Target, a Roadblock/LAMTOR2 domain-containing protein: MDVSKTEGMVNRLREMQTASPEIEASAVVSVDGLIIASALPAEVEEDRVSAMSAAMLSLGDRIAMELGRGGLEQVYIRGDHGYVILSSIGEEAVLTALAREGAKLGLVFLEMRRAAKDLERILG

Starting minibinder: SEEEKEETKKVILEVYDYSAEKLMVMEAIKKKFGGKNKEIGKLINEARKLIREFRKAAKRGASLEKLKEIYKKLRETIEKLEEEAKKAQ

Structure prediction before any mutation:
């Protein structure tokens, strides 16, 4: 991965978080469980986030296909203290975002869709 | 044929389920041994490649035979990885 491509993706993640402050952290993860770009807090284990994101994408694809919903585009996980949202970036990556409790999910989904399109171009 | 399409779907679903489980297993093994055991590191990298390869092939409509071939290699690689991890404990 070109260093400038990685920097471009990290900048785009930070722009997403600025545009939607409800998004507290984010990362771009490959479908095989590797971090491509990260805007995660230092105390978060990036390799674990990437493995969990890739695993959820794979299981989500199974669920969507088995129940006749086509290919997976997004996973939404609501916890007691916030949300984890995964959005596909083309066929080879996933955008993972952590959103605060009480987030306006419509706005979060919109900004994530915009970011995923930009990130797909950068991954190119 | 309709039967081949249904079998292909079953294989894809099985591998997606398997991959979800094994991605978590690989992360745990990598954390415990990854930087200190060359064989474990090599096997994790091979398994990741095969997971990516399978997903790409499935999305692009590869033949049942091709999908089964990738899956067989993936299973063999994961089984070796788990054996090596047990020996390293």
């Amino acid at each position: 991965m070109d260093v400038s491509k990685t920097e471009g993706m990290v900048n785009r993640l930070r722009e997403m978080q600025t545009a939607s402050p409800e998004i507290e952290a984010s990362a771009v993860v490959s479908v095989d469980g590797l971090i491509i770009a990260s805007a995660l807090p230092a105390e978060v284990e990036e390799d674990r986030v990437s493995a969990m994101s890739a695993a959820m994408l794979s299981l989500g694809d199974r669920i969507a296909m088995e129940l006749g919903r086509g290919g997976l585009e997004q996973v939404y996980i609501r916890g007691d203290h916030g949300y984890v949202i995964l959005s596909s970036i083309g066929e080879e990556a996933v955008l993972t975002a952590l959103a605060r409790e009480g987030a306006k999910l419509g706005l979060v989904f919109l900004e994530m869709r915009r970011a995923a399109k930009d990130l797909e171009r950068i991954l190119g | 044929s309709e039967e081949e399409k249904e079998e292909t779907k079953k294989v894809i679903l099985e591998v997606y389920d398997y991959s979800a489980e094994k991605l978590m297993v690989m992360e745990a093994i990598k954390k415990k041994f990854g930087g200190k055991n060359k064989e474990i590191g090599k096997l994790i990298n091979e398994a990741r490649k095969l997971i990516r390869e399978f997903r790409k092939a499935a999305k692009r409509g590869a033949s049942l035979e091709k999908l089964k071939e990738i899956y067989k290699k993936l299973r063999e690689t994961i089984e070796k990885l788990e054996e090596e991890a047990k020996k390293a404990q």

All structures and binding outcomes described here were computed, and none was measured.

## Round 1: L23V

L23V, in the binder's first helix, was predicted to destabilize the complex. Leu23 had rested against the target's Asp32, Ala54 and Ala55, and the variant could not be placed reliably. Valine's shorter reach may have loosened the fit in this setting, and the starting sequence remained the working design.

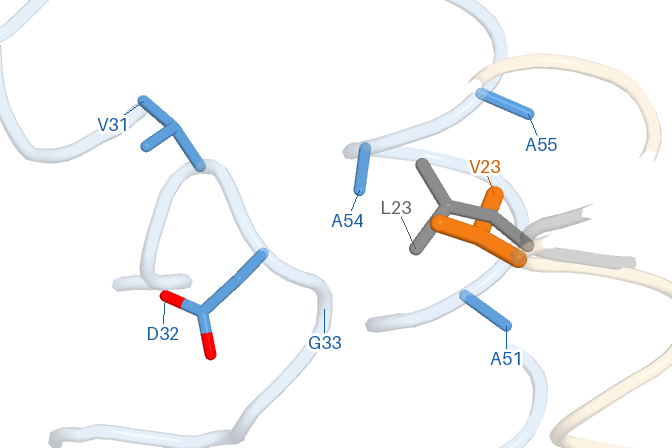
L23V near the target's Asp32, Ala54 and Ala55, with the old side chain in gray, the new one in orange and target residues in blue. The close-ups each come from a single predicted structure, whose polar contacts are dashed; a bond that most other predictions lack is treated as absent in the text.

## Round 2: Y16L and R52T

Together, Y16L and R52T made the modelled interaction much weaker. In the first helix, Tyr16 had lain against the target's Asp61 and Arg62, its backbone hydrogen-bonded to Ser58. In the second, Arg52 had formed salt bridges to the target's Asp32 and Glu92. No dependable binding mode remained, and the loss of the ring could not be separated from the loss of the charge.

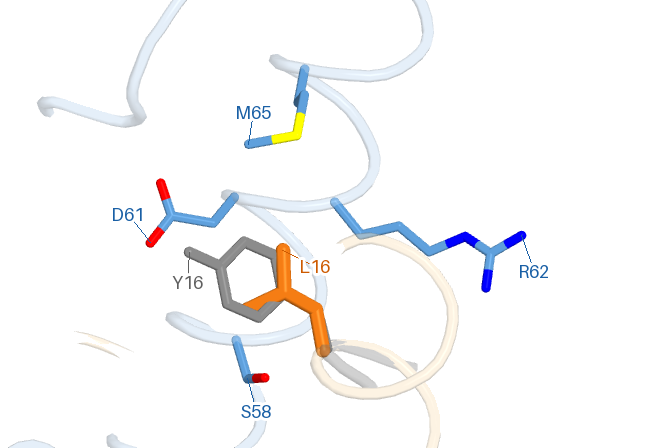
Y16L beside the target's Ser58, Asp61, Arg62 and Met65.

## Round 3: E27G

E27G was computed to be highly unfavorable. The binder's Glu27 sat near a like charge, the target's Glu45, but it also leaned on the target's Arg48 and Ala51. Glycine offers no side chain for that packing and tends to loosen a helix, either of which might explain why the model no longer found a convincing complex.

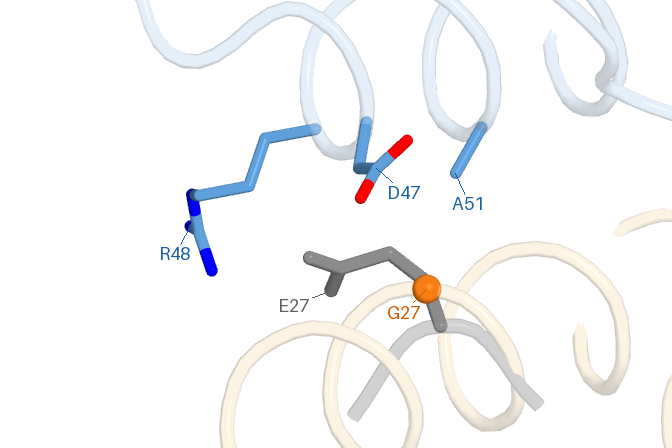
E27G with the target's Asp47, Arg48 and Ala51.

## Round 4: R55Q

R55Q was expected to reduce affinity sharply. From the second helix, Arg55 had touched the target's Val31 and Leu57 and paired with Asp61. Glutamine, neutral and flexible, probably replaced neither the packing nor the polar contact well, although the variant's placement was too uncertain to tell.

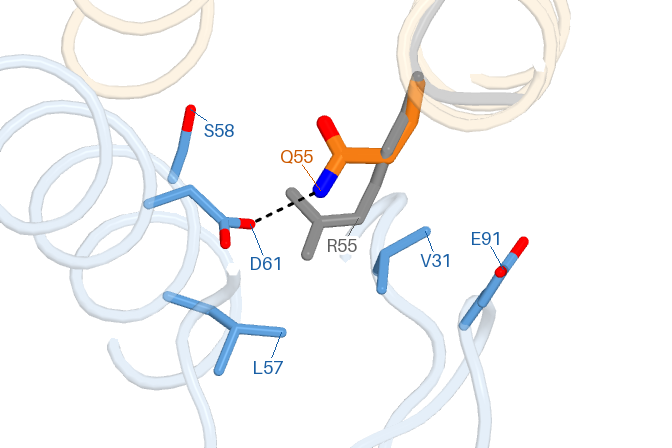
R55Q among the target's Val31, Leu57, Ser58, Asp61 and Glu91.

## Round 5: K56R

K56R was predicted to stabilize the complex. Lys56, in the binder's second helix, had only grazed the target's Glu92, whereas arginine formed a salt bridge with it. The longer side chain and broad guanidinium group probably engaged the carboxylate more readily. This variant became the working design.

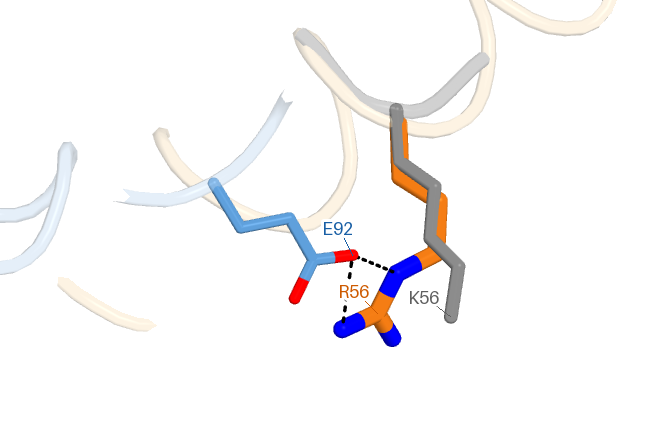
K56R next to the target's Glu92.

## Round 6: K31E

With K31E, the modelled interaction got weaker. Lys31, late in the first helix, had paired with the target's Glu45 while lying near the positive Arg48. Glutamate switched partners and bridged to that arginine, while the binder's Glu27 moved away from the target's Glu45 and onto Asp47. The exchange looked reasonable, so the contacts did not readily explain the decline. Lysine was retained.

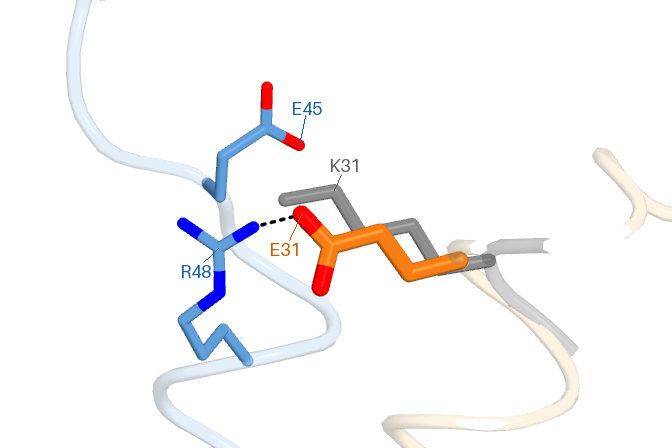
K31E with the target's Glu45 and Arg48.

## Round 7: R55H

R55H was inferior to the working design by the score. Histidine kept the contact with the target's Val31 but lost Leu57, and a hydrogen bond replaced the salt bridge to Asp61. Among other shifts, the binder's Tyr16 lost its backbone hydrogen bond to the target's Ser58, and Arg52 moved its packing from Asp32 to Val31. The ring preserved more of the complex than glutamine had, but here it apparently fell short of arginine.

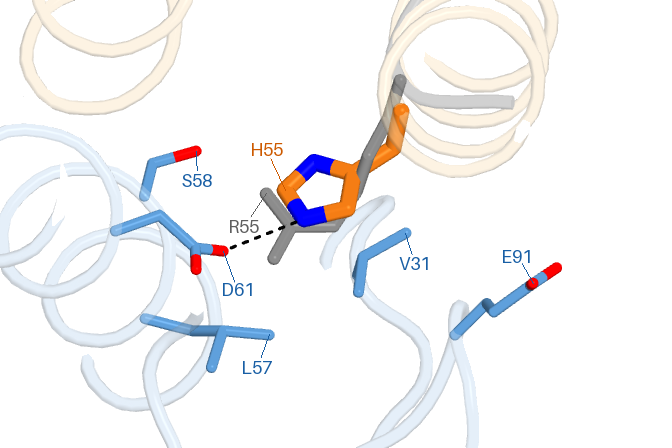
R55H near the target's Val31, Leu57, Ser58 and Asp61.

## Round 8: A20P and E27P

The pair A20P and E27P was predicted to destabilize the complex severely. The binder's Ala20 had fitted against the target's Ala55 and Leu59, while Glu27 contacted Ala51 and, in the working design, formed a salt bridge with the target's Arg48. Proline cannot donate a backbone hydrogen bond, so these changes probably distorted the first helix. No credible arrangement emerged, and neither proline could be blamed individually.

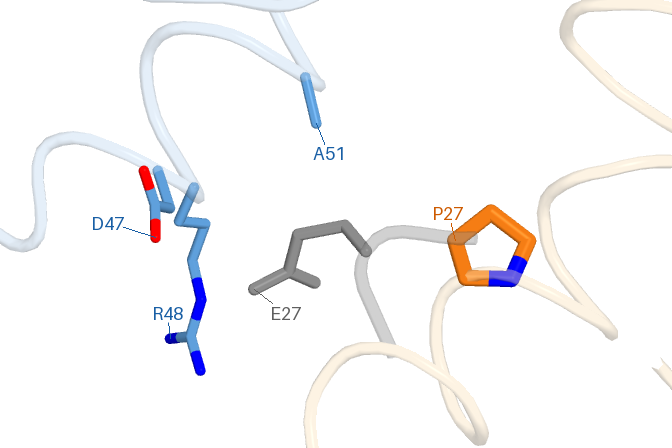
E27P, with the variant overlaid on the earlier design's pose, near the target's Asp47, Arg48 and Ala51.

## Round 9: L13D and R55V

Combining L13D with R55V was expected to reduce affinity greatly. The binder's Leu13 had nestled against the target's Arg62, Met65 and Glu66, with a backbone hydrogen bond to Arg62. Aspartate brought a charge to that packing site, while valine at 55 could offer no polar contact to the target's Asp61. Either could have left the binder without a well-defined position.

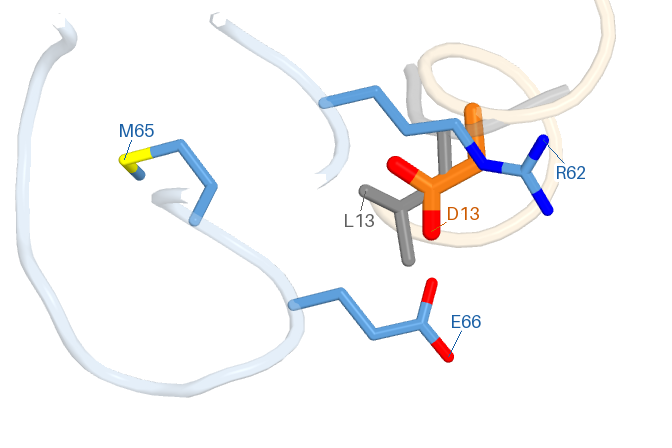
L13D facing the target's Arg62, Met65 and Glu66.

## Round 10: K30F and R56K

K30F with R56K was computed to be unfavorable. Lys30, in the first helix, had formed a salt bridge with the target's Asp47, which phenylalanine merely brushed. The restored Lys56 did bridge to the target's Glu92 this time. The lost pairing at 30 was a plausible cause, but round 5 had already favored arginine at 56, so both changes may have contributed.

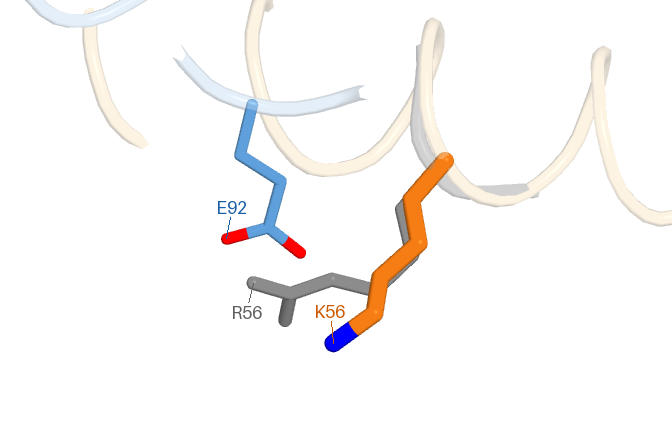
R56K beside the target's Glu92.

## Round 11: R48A

R48A left the modelled interaction far weaker. The binder's own Arg48, in the second helix, had lain along the target's Asp32 and Leu34 and hydrogen-bonded to the backbone of Asp32. Alanine is too short for either role, and the predicted docking became unreliable, suggesting that this hold on the target loop mattered.

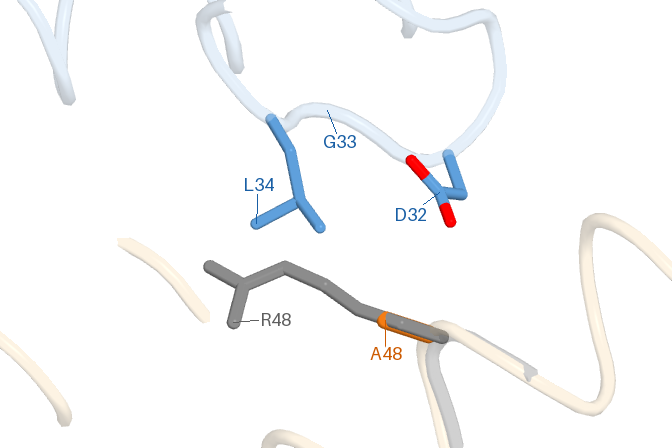
R48A at the target loop of Asp32, Gly33 and Leu34.

## Round 12: L23V and R55H

Made together, L23V and R55H were expected to enhance affinity. The binder's Val23 kept leucine's contacts with the target's Asp32, Ala54 and Ala55. His55 stayed on Val31 and hydrogen-bonded to Ser58, giving up Leu57 and the salt bridge to Asp61. The binder's Ile51, Glu27 and Arg56 gained packing on the target's Val31, Asp47 and Glu92, respectively, while Tyr16 lost its hydrogen bond and Lys30 its salt bridge.

Each change had been unfavorable alone, although L23V had been tried only before K56R. Perhaps shortening both side chains let the helices settle against the target in a way that shortening one did not. Both joined Arg56 in the working design.

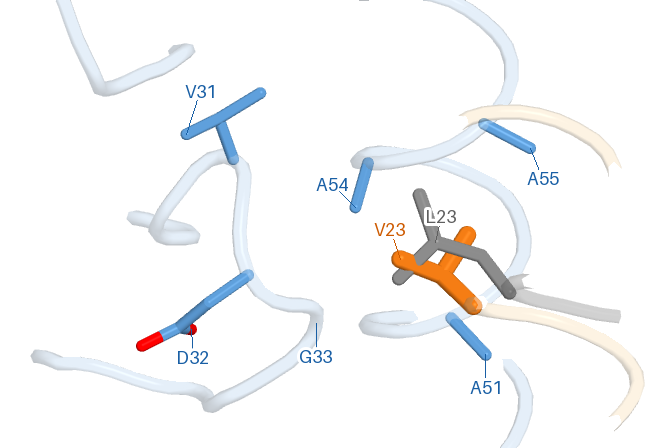
L23V with the target's Val31, Asp32, Ala54 and Ala55.

## Round 13: S19N

S19N was superior by the score. Like the serine before it, this first-helix asparagine made only glancing contact with the target's Ser58. Nearby, the binder's His55 switched its hydrogen bond from the target's Ser58 to Asp61, and Val23 drew away from Asp32. A charged acceptor may have suited histidine better, but no direct contact accounted for the gain. Asn19 was carried forward.

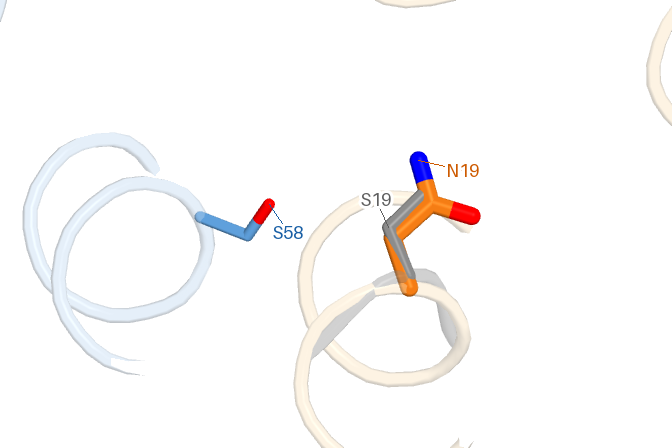
S19N close to the target's Ser58.

## Round 14: R52Q

R52Q was predicted to destabilize the complex markedly. The binder's Arg52 had both packed against the target's Asp32 and formed a salt bridge with it. With glutamine, no trustworthy complex was obtained. This single change suggested that the acidic loop needed a positive partner here, consistent with the result for R52T alongside Y16L.

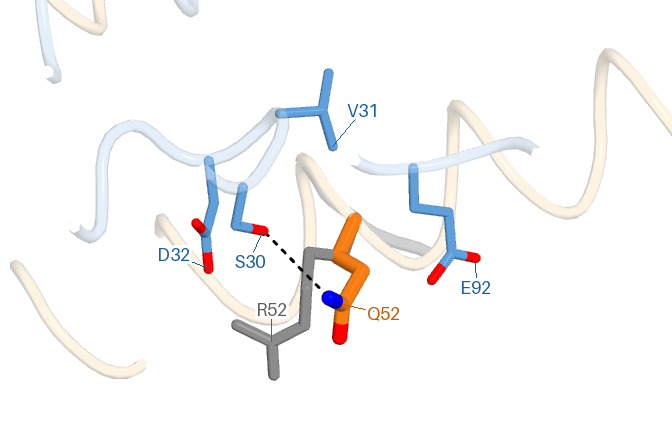
R52Q near the target's Val31, Asp32 and Glu92.

## Round 15: I51E

I51E was computed to be strongly unfavorable. Ile51, in the second helix, had made a hydrophobic contact with the target's Val31. Glutamate would put a carboxylate against that nonpolar side chain and close to the target's Asp32, which probably explained why the binder no longer docked with any certainty.

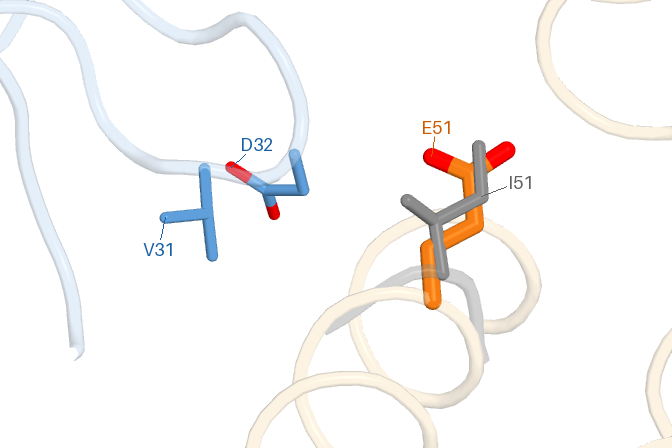
I51E beside the target's Val31 and Asp32.

## Round 16: L13F

L13F was expected to reduce affinity substantially. Phenylalanine still lay against the target's Arg62, Met65 and Glu66, but the backbone hydrogen bond to Arg62 disappeared. The binder's Lys9 also left the target's Met65, His55 lost its hydrogen bond to Asp61, and Arg56 no longer packed against Glu92. The bulkier ring may have nudged the binder out of position, with effects reaching the second helix.

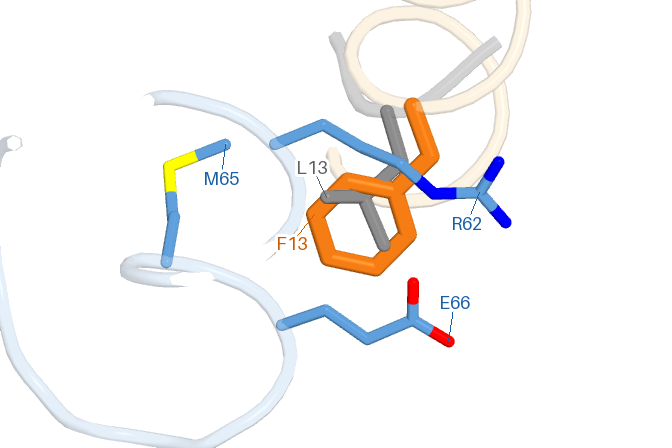
L13F against the target's Arg62, Met65 and Glu66.

## Round 17: L13F and E14Q

L13F with E14Q was inferior to the working design by the score, though less so than L13F alone. The binder's Phe13 again kept the packing without the backbone hydrogen bond. Glu14 had only skimmed the target's Arg62, and Gln14 had no lasting contact. The binder's Lys9 and Ala20 lost touch with the target's Met65 and Leu59, respectively, but the second helix kept its contacts. E14Q seemed to soften the penalty for reasons that were unclear, and neither change was kept.

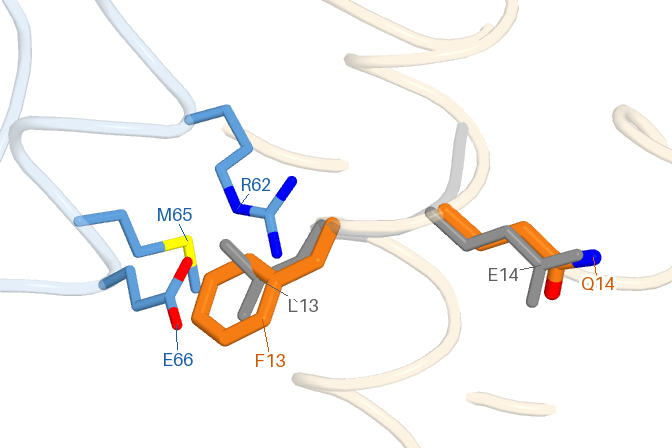
L13F and E14Q near the target's Arg62, Met65 and Glu66.

## The final design and what the target favors

The best design was that of round 13, carrying S19N, L23V, R55H and K56R. Its complex was modelled with confidence and was far superior to the start by the score.

Final sequence: SEEEKEETKKVILEVYDYNAEKVMVMEAIKKKFGGKNKEIGKLINEARKLIREFHRAAKRGASLEKLKEIYKKLRETIEKLEEEAKKAQ

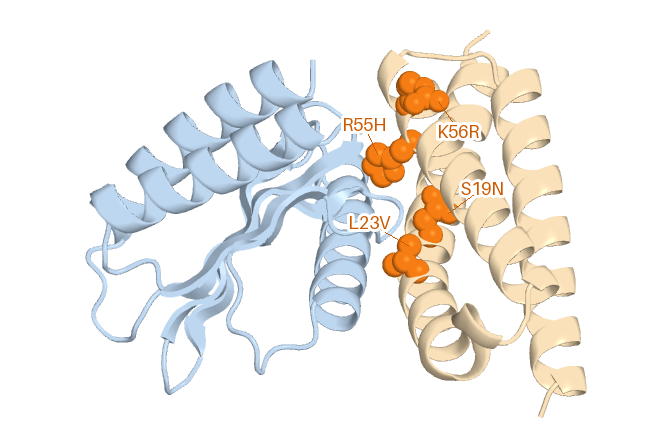
The whole final complex, with the target in pale blue, the binder in pale orange and the side chains that differ from the start as orange spheres.

The predictions favored an intact first helix laid along the target's helical surface from Asp47 to Glu66. The binder's Ile12, Leu13 and Tyr16 covered the end around Arg62 and Met65, with leucine preferred to a larger ring at 13. Nonpolar Ala20, Val23 and Met24 met the alanine-rich middle. At the other end, glutamate was preferred to glycine at 27, and lysine at 31 paired with the target's Glu45. Asparagine was favored over serine at 19, apparently indirectly.

On the second helix, the predictions favored arginines at 48 and 52 against the target's Asp32 loop, and hydrophobic Ile51 on Val31. Position 55 did best with a side chain that could both pack on the target's Val31 and make a polar contact with Asp61: arginine alongside Leu23, or histidine alongside Val23. Arginine at 56 met the target's Glu92, while Lys59 and Arg60, never varied, paired with Asp61 and Glu91.

The models argued against glycine or proline in the contacting part of the first helix, acidic residues at hydrophobic contacts, and removing the arginines at the Asp32 loop. They also favored judging positions 23 and 55 together, since each change alone gave a misleading picture of the pair.